Side-chain swaps in a nanobody against a HicB-like antitoxin

The binder covers a surface of beta strands, neighbouring loops and a helix, where acidic side chains lie among aromatic and aliphatic ones. This surface belongs to a bacterial protein containing a HicB-like antitoxin domain, and the binder is a nanobody (VHH).

Target sequence: MLLNAVIEKDEFGYFACVPALQGCVSQGNSYEEALENIKEAIGLYLESLGAEELAHLANKNAVIVPIEVALNA

Starting nanobody: QVQLVESGGGLVQAGGSLRLSCAASGFTFSRELMGWYRQAPGKQRELVAAIRPSGIPYYADFVEGRFTISRGNAKNTVYLQMNSLSVEDTAVYYCATLGGPGRPGGSNYWGQGTQVTVSS

Here is the predicted structure of the unmutated complex.
């Protein structure tokens, strides 16, 4: 099963969240650290789900698509 | 040593408000993602809100605009203002770091919790 994570950098470090998993967030001081931490958070989150919740999650066909937009074209 | 101490819990009637505080020490508070979790009897612990070092908040969907997380970096303190409380908000509320592996102390650090009880 594949899940999408969103990782954002700011002046304090890297914030990570998983849109499909409400409340699954983490951070790191580098991109790699944030990635490892959100992977751990995902594992713990999924352990808390029942079989029905896992099946529902596995049946979603979500994608994240970057869209280029022109501003004031 | 990392230490997180919650306060401000108590008994409140439905529709009421409470303000939780979490005093933090033993780490660089101003650079840490902080959060509030809750656990009701027989349920798993769940994130209520998180706040980035920048002050940008993240809320669970069930909050529905009723709670506000904030931080005071000068006091090393995280706050949770809870309004329009219902019986379903009854739980032990925990302050936590959300740093994960590779940070001082490894996984998330947790406070001892503060009880919030909402009566109808």
């Amino acid at each position: 099963m594949l899940l999408n994570a969103v990782i954002e950098k700011d002046e304090f470090g890297y914030f990570a969240c998983v849109p499909a998993l409400q409340g699954c967030v983490s951070q790191g001081n580098s991109y790699e650290e944030a990635l490892e931490n959100i992977k751990e958070a995902i594992g713990l989150y999924l352990e808390s789900l029942g079989a029905e919740e896992l099946a529902h999650l596995a049946n979603k066909n979500a994608v994240i698509v970057p869209i280029e937009v022109a501003l004031n074209a | 040593q990392v230490q997180l101490v919650e306060s401000g819990g108590g008994l409140v009637q439905a529709g009421g408000s409470l303000r939780l505080s979490c005093a933090a020490s033993g780490f660089t508070f101003s650079r840490e993602l902080m959060g509030w979790y809750r656990q009701a009897p027989g349920k798993q612990r769940e994130l209520v809100a998180a706040i980035r070092p920048s002050g940008i908040p993240y809320y669970a969907d069930f909050v529905e605009g009723r709670f506000t997380i904030s931080r005071g970096n000068a006091k090393n303190t995280v706050y949770l203002q809870m309004n329009s409380l219902s019986v379903e908000d009854t739980a032990v509320y925990y302050c936590a770091t959300l740093g994960g592996p590779g940070r001082p102390g490894g996984s998330n650090y947790w406070g001892q919790g503060t009880q919030v009880t909402v009566s109808s």

All structures and outcomes here are computed predictions, plausible but untested by experiment. Residues are numbered sequentially along each chain, not by an antibody scheme. Each step makes one or two swaps in the binder and is compared with the parent sequence, the best design up to that point.

1. Binder Tyr58 in CDR2 rests on target Gly23 and Val25 and hydrogen-bonds to the Gly23 backbone, while Gly102 in CDR3 grazes target Glu33. Is p.Tyr58His + p.Gly102Lys worth synthesizing, judged by predicted binding? Result: Yes, it is predicted to bind better, and it becomes the parent sequence. The binder shifts, His58 settles against target Phe15 and Val25, and Lys102 lies on target Asn37 and forms a salt bridge with Glu40. Binder Tyr37 also reaches target Leu44. The new charge pair plausibly helps, though neither swap is tested alone.

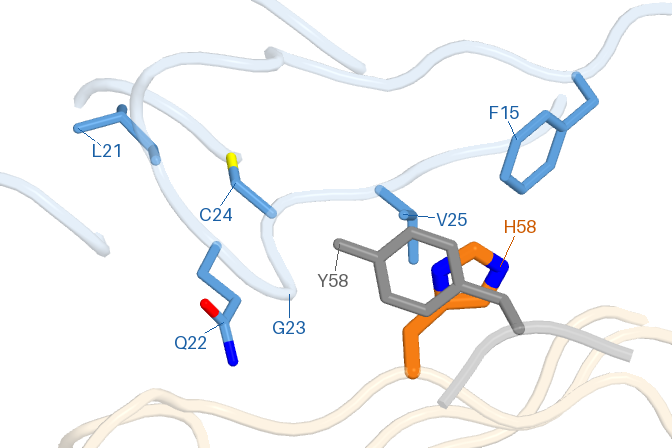
The p.Tyr58His swap, with the old side chain gray, the new one orange, and target residues including Phe15, Gly23 and Val25 blue. The close-ups each come from a single predicted structure, whose polar contacts are dashed; the discussion ignores those that don't recur across predictions.

2. The backbone of binder Leu98 hydrogen-bonds to target Ser26 and Gln27, and Gly99 brushes those residues and Asn37. Could p.Leu98Ile + p.Gly99Arg boost modelled binding? Result: No, it is predicted to reduce binding sharply. Ile98 meets target Val25 and Arg99 pairs with target Glu40, but the backbone bonds at position 98 disappear. An added salt bridge apparently cannot make up for a poorer fit along the target strand.

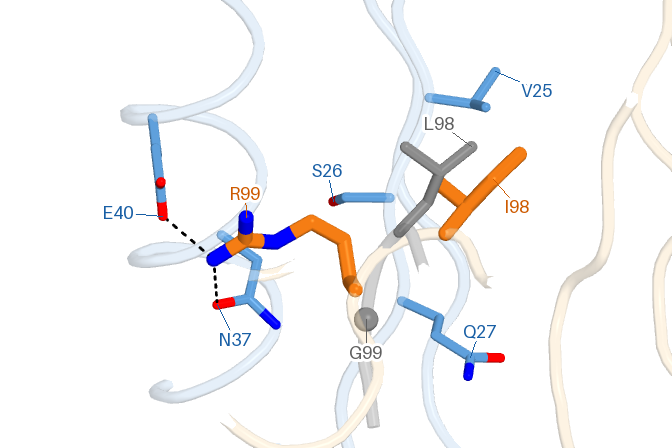
The p.Leu98Ile + p.Gly99Arg swaps beside target Val25, Ser26, Gln27, Asn37 and Glu40.

3. Binder Pro53 in CDR2 sits against the ring of target Phe12. True or false: p.Pro53Tyr is predicted to outperform the parent sequence. Result: False, it is expected to fall far short. No reliable binding arrangement emerges, perhaps because tyrosine is too bulky for the space or the loop needs proline's rigidity.

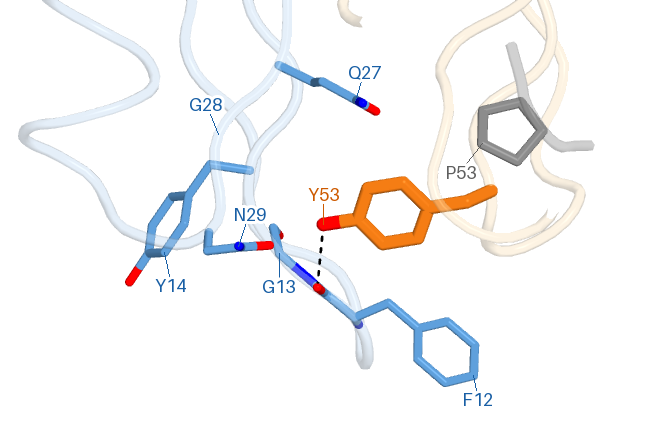
The p.Pro53Tyr swap with target Phe12, Tyr14 and Gln27.

4. Binder Glu32 in CDR1 only skims target Gln27, as Ser54 does target Phe12. Is p.Glu32Tyr + p.Ser54Ala worth making for a gain in expected affinity? Result: Yes, predicted binding improves, and both swaps are kept. Tyr32 still only skims Gln27, and Ala54 has no lasting contact. Binder Leu33 regains a backbone hydrogen bond to Gln27, while Arg31 and Leu98 lose theirs. These contacts do not explain the gain, though removing a negative charge near an acidic target may help.

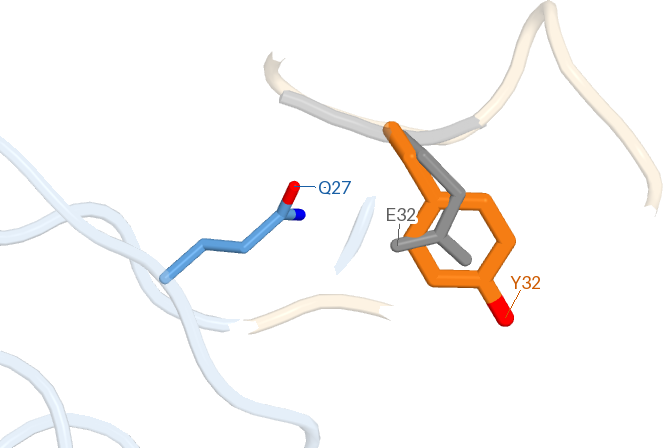
The p.Glu32Tyr swap next to target Gln27.

5. Binder Leu33 nestles among target Phe15, Val25, Ser26 and Gln27, with its backbone bonded to Gln27. Could p.Leu33Trp strengthen predicted binding? Result: No, it is expected to weaken binding greatly. The variant finds no convincing position on the target, suggesting that this central site cannot hold a large indole ring.

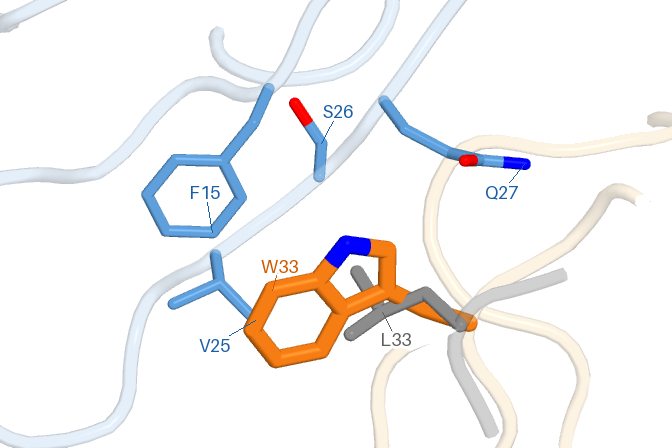
The p.Leu33Trp swap with target Phe15, Val25, Ser26 and Gln27.

6. Binder Pro53 still leans on target Phe12. True or false: p.Pro53Val is expected to bind better than the parent sequence. Result: False, it is predicted to underperform. Val53 keeps the Phe12 contact, but binder Arg31 loses its own, and binder Leu33 leaves target Phe15. A small hydrophobic side chain seems insufficient, so proline may also help position the surrounding loops.

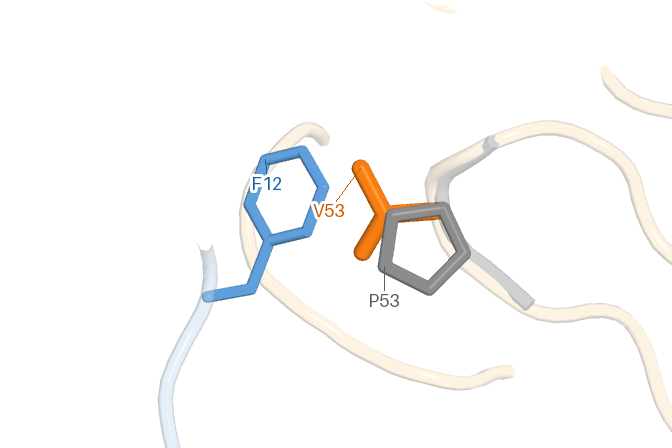
The p.Pro53Val swap beside target Phe12.

7. Binder Pro101 in CDR3 makes no consistent contact with the target. Is p.Pro101Leu worth synthesizing, going by computed affinity? Result: Yes, it is predicted to bind more tightly, and it joins the parent sequence. Leu101 has no steady partner either, but the backbones of binder Arg31, Leu98 and Gly100 gain hydrogen bonds to target Gln27. Removing proline's constraint likely lets CDR3 lie better along the target strand.

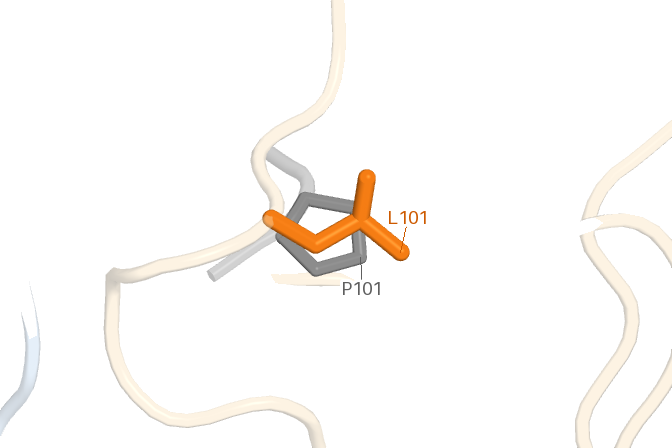
The p.Pro101Leu swap, with no target residue near enough to draw.

8. Binder Leu33 contacts target Phe15 and Val25 through Gln27, and the backbone of binder Gly99 now bonds to target Asn37. Could p.Leu33Asn + p.Gly99Tyr improve computed binding? Result: No, predicted binding drops steeply. No dependable complex is modelled. A polar amide on a hydrophobic patch could be responsible, as could a ring crowded into glycine's place.

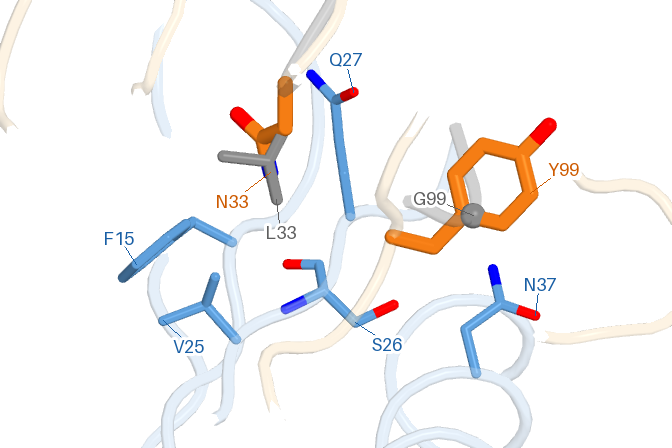
The p.Leu33Asn + p.Gly99Tyr variant laid onto the earlier design's pose, with target Phe15, Val25, Gln27 and Asn37.

9. Binder Lys102 hydrogen-bonds to target Asn37 and pairs with Glu40, while binder Asn108 has no regular target contact. True or false: p.Lys102Arg + p.Asn108Ala is predicted to beat the parent sequence. Result: False, it is expected to bind less well. Arg102 makes the same interactions as lysine, and Ala108 remains unengaged, so the contacts leave the decline unexplained.

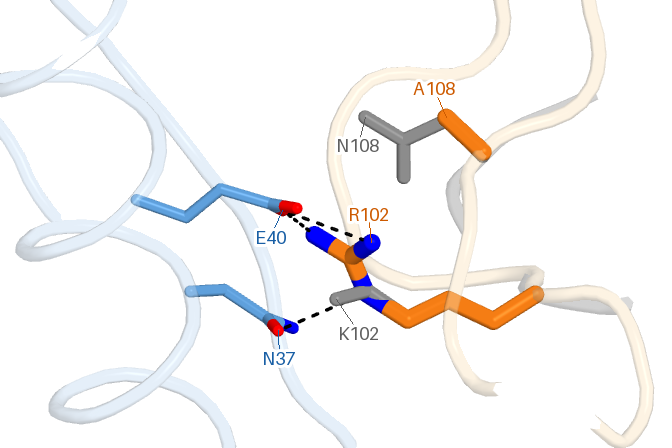
The p.Lys102Arg + p.Asn108Ala swaps with target Asn37 and Glu40.

10. Binder Arg31 lies against target Phe12 and bonds through its backbone to Gln27. Binder Arg52 forms salt bridges with target Glu8 and Asp10 and rests on Phe15. Is p.Arg31Tyr + p.Arg52His worth making, on the basis of modelled binding? Result: No, it is predicted to bind far worse. Its placement on the target becomes uncertain. Losing two positive charges near acidic residues is a plausible cause, but the swaps cannot be judged separately.

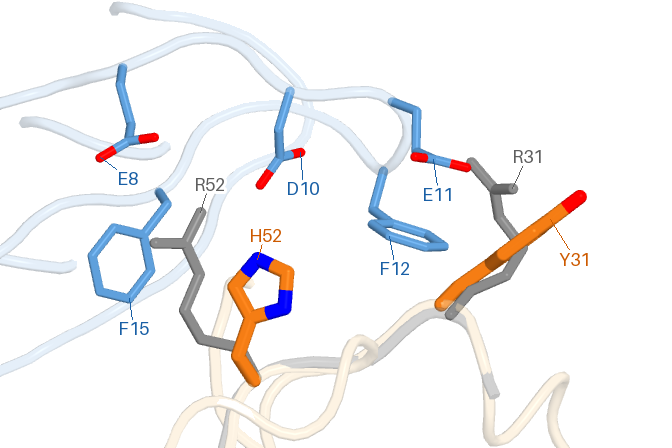
The p.Arg31Tyr + p.Arg52His variant laid onto the earlier design's pose, with target Glu8, Asp10, Phe12 and Phe15.

11. Binder Arg52 engages target Glu8, Asp10 and Phe15, and Gly106 just reaches target Glu40. Could p.Arg52Leu + p.Gly106Ala raise predicted affinity? Result: No, affinity is expected to fall. The binder docks differently, with Leu52 on target Leu44 and Tyr45 and Ala106 grazing target Asn29. Leucine cannot form salt bridges, which may release the original orientation.

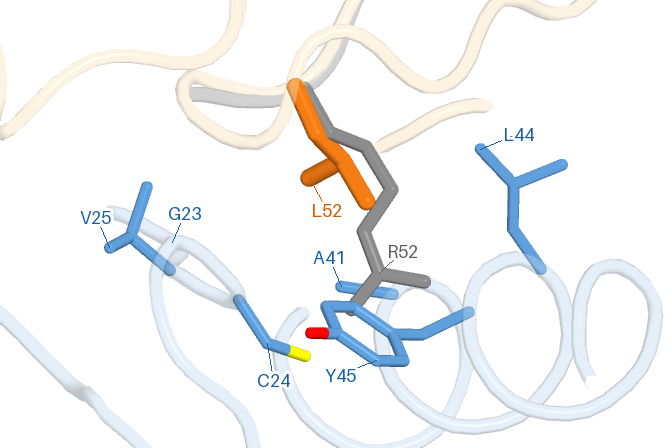
The p.Arg52Leu swap, with the old binder laid onto the new pose, near target Val25, Leu44 and Tyr45.

12. Binder Tyr32 lightly touches target Gln27, and Lys102 holds target Asn37 and Glu40. True or false: p.Tyr32Asn + p.Lys102Thr is predicted to outperform the parent sequence. Result: False, weaker binding is expected. Asn32 stays marginal, and Thr102 keeps neither of lysine's interactions. Threonine is short and uncharged, so the lost link to the helix is the likelier cause.

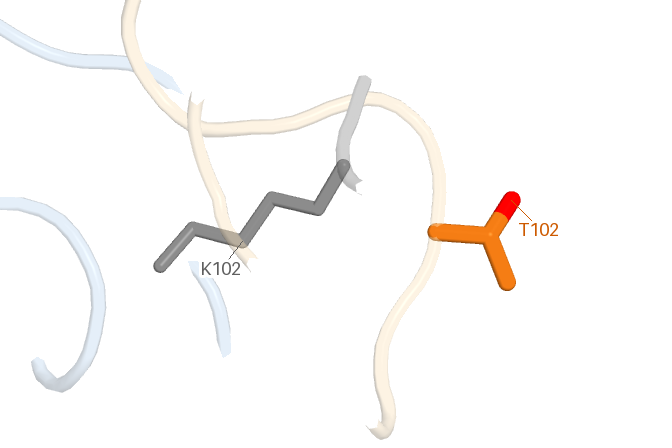
The p.Lys102Thr swap, with the old binder laid onto the new pose and no target residue near enough to draw.

13. Binder Gly100 shares a backbone-to-backbone hydrogen bond with target Gln27. Is p.Gly100Phe worth synthesizing, judged by predicted affinity? Result: No, it is expected to bind much more weakly. Phe100 finds no stable contact, and binder Leu98 loses its backbone bonds to target Ser26 and Gln27. The ring likely pushes CDR3 off the strand.

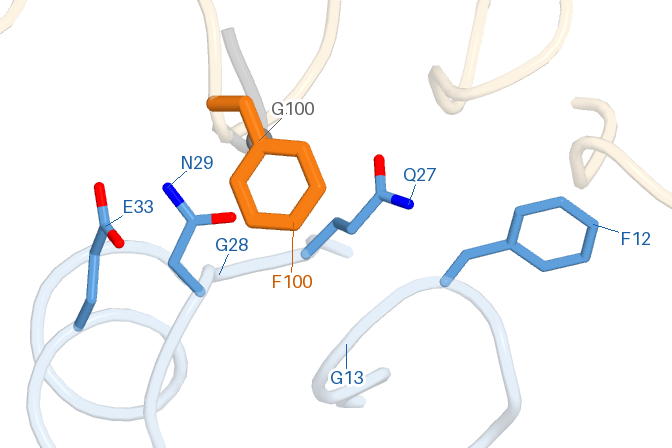
The p.Gly100Phe swap with target Phe12, Gln27, Gly28 and Asn29.

14. Binder Gly100 meets target Gln27 through backbone alone. Could p.Gly100Asn boost computed binding? Result: No, predicted binding declines. Asn100 keeps that bond, presses on target Gln27 and Gly28, and hydrogen-bonds to Asn29, but binder Gly99 loses its bond to target Asn37. Even a side chain that adds contacts seems to disturb the loop's fit.

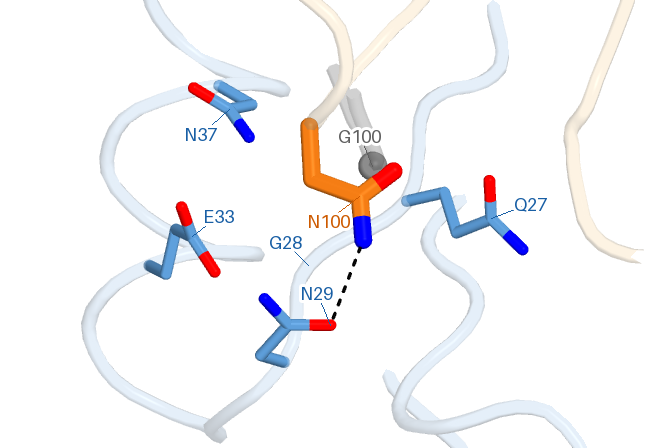
The p.Gly100Asn swap with target Gln27, Gly28, Asn29 and Asn37.

15. Binder Arg52 spans target Glu8 and Asp10 beside Phe15, and Gly100 bonds to target Gln27. True or false: p.Arg52Lys + p.Gly100Val is expected to surpass the parent sequence. Result: False, it is predicted to trail by a wide margin. Lys52 retains Glu8 and Phe15 but misses Asp10. Val100 contacts target Gln27 through Asn29, while binder Leu98 and Gly99 lose their bonds to target Ser26 and Asn37. Lysine's smaller charged group and valine's branching may both contribute.

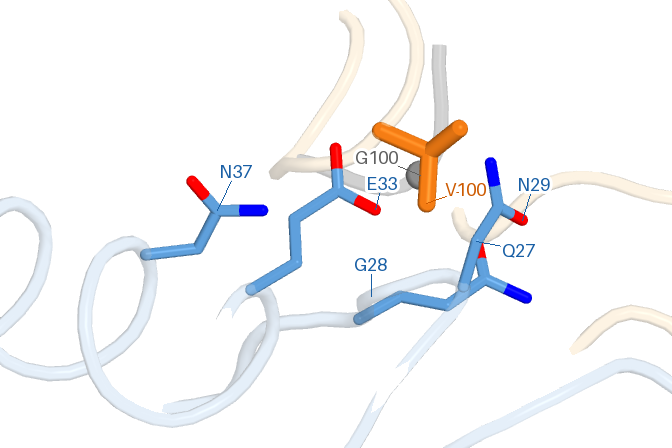
The p.Gly100Val swap with target Gln27, Gly28, Asn29 and Asn37.

16. Binder Tyr32 grazes target Gln27, and the Gly99 backbone bonds to target Asn37. Is p.Tyr32Gln + p.Gly99Asn worth making for a gain in predicted affinity? Result: No, modelled binding is far poorer. Gln32 remains peripheral, Asn99 forfeits the Asn37 bond, and binder Leu98 loses its bond to target Ser26. A side chain at position 99 probably hinders the backbone's close approach.

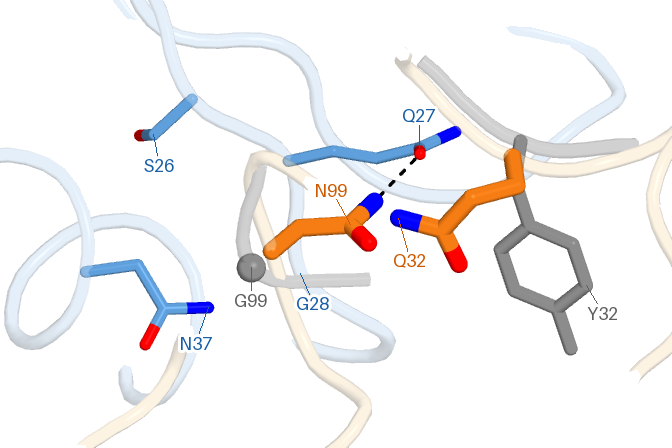
The p.Tyr32Gln + p.Gly99Asn swaps with target Ser26, Gln27, Gly28 and Asn37.

17. Binder Tyr32 borders target Gln27, and His58 rests on target Phe15 and Val25. Could p.Tyr32Glu + p.His58Tyr, which restores both starting residues, strengthen modelled binding? Result: No, a large loss is predicted. Glu32 makes little contact and Tyr58 returns to target Gly23, giving up Phe15. Binder Gln44 gains bonds to target Ser48, but binder Leu33 and Tyr37 part from target Val25 and Leu44. Poorer hydrophobic packing and the restored negative charge may outweigh the added hydrogen bonds.

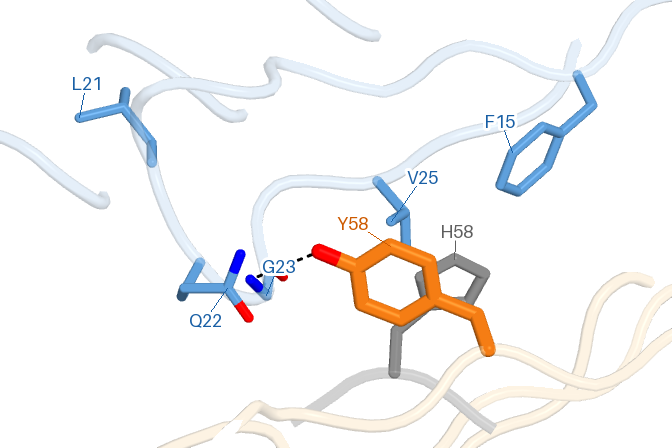
The p.His58Tyr swap with target Phe15, Gly23 and Val25.

18. Binder Arg52 contacts target Glu8, Asp10 and Phe15, while Gly99 bonds to target Asn37. True or false: p.Arg52Leu + p.Gly99His is predicted to outperform the parent sequence. Result: False, it is expected to bind far worse. The binder adopts another orientation, with Leu52 on target Leu44 and Tyr45 and His99 hydrogen-bonded to target Glu40. The resemblance to step 11 suggests that Arg52 helps set the docking geometry.

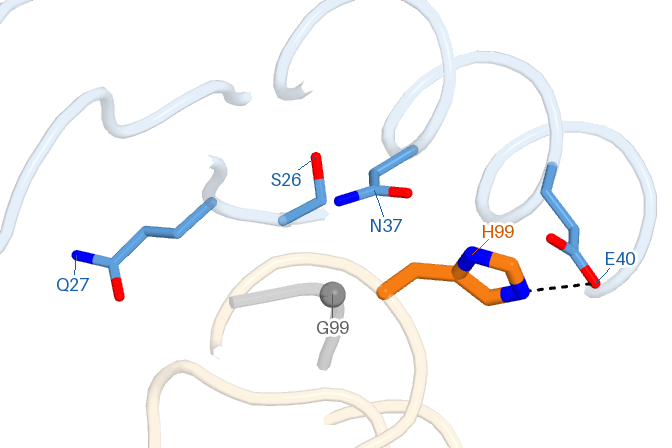
The p.Gly99His swap with target Ser26, Gln27, Asn37 and Glu40.

The best design overall comes from step 7 and carries p.Glu32Tyr + p.Ser54Ala + p.Tyr58His + p.Pro101Leu + p.Gly102Lys. It is predicted to bind far better than the starting nanobody, with a confidently modelled interface.

Final nanobody: QVQLVESGGGLVQAGGSLRLSCAASGFTFSRYLMGWYRQAPGKQRELVAAIRPAGIPHYADFVEGRFTISRGNAKNTVYLQMNSLSVEDTAVYYCATLGGLKRPGGSNYWGQGTQVTVSS

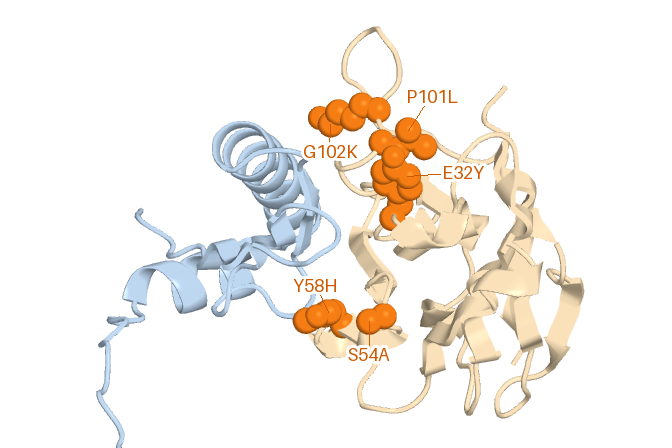
The whole final complex, with the target pale blue, the binder pale orange, and side chains that differ from the start as orange spheres.

Against this target, the predictions favor moderately sized side chains at the centre, with positive charges on either side. Binder Leu33 and His58 cover target Phe15 and Val25, while binder Pro53 and Arg31 meet target Phe12. Binder Arg52 pairs with target Glu8 and Asp10, and Lys102 with target Glu40, although these two positions are only ever changed alongside others. Framework residues Tyr37 and Leu47 add packing against the target helix at Leu44 and Tyr45.

The predictions also favor a CDR3 whose backbone at positions 98 to 100 can hydrogen-bond to target Ser26, Gln27 and Asn37, with glycine at 100 and leucine rather than proline at 101. They argue against a bulky ring at binder position 33 or 53 and against a side chain at 100, even one that adds contacts. On the weaker evidence of paired swaps, they also discourage replacing Gly99 or Arg52, removing the charge at 102, and placing an acid at 32.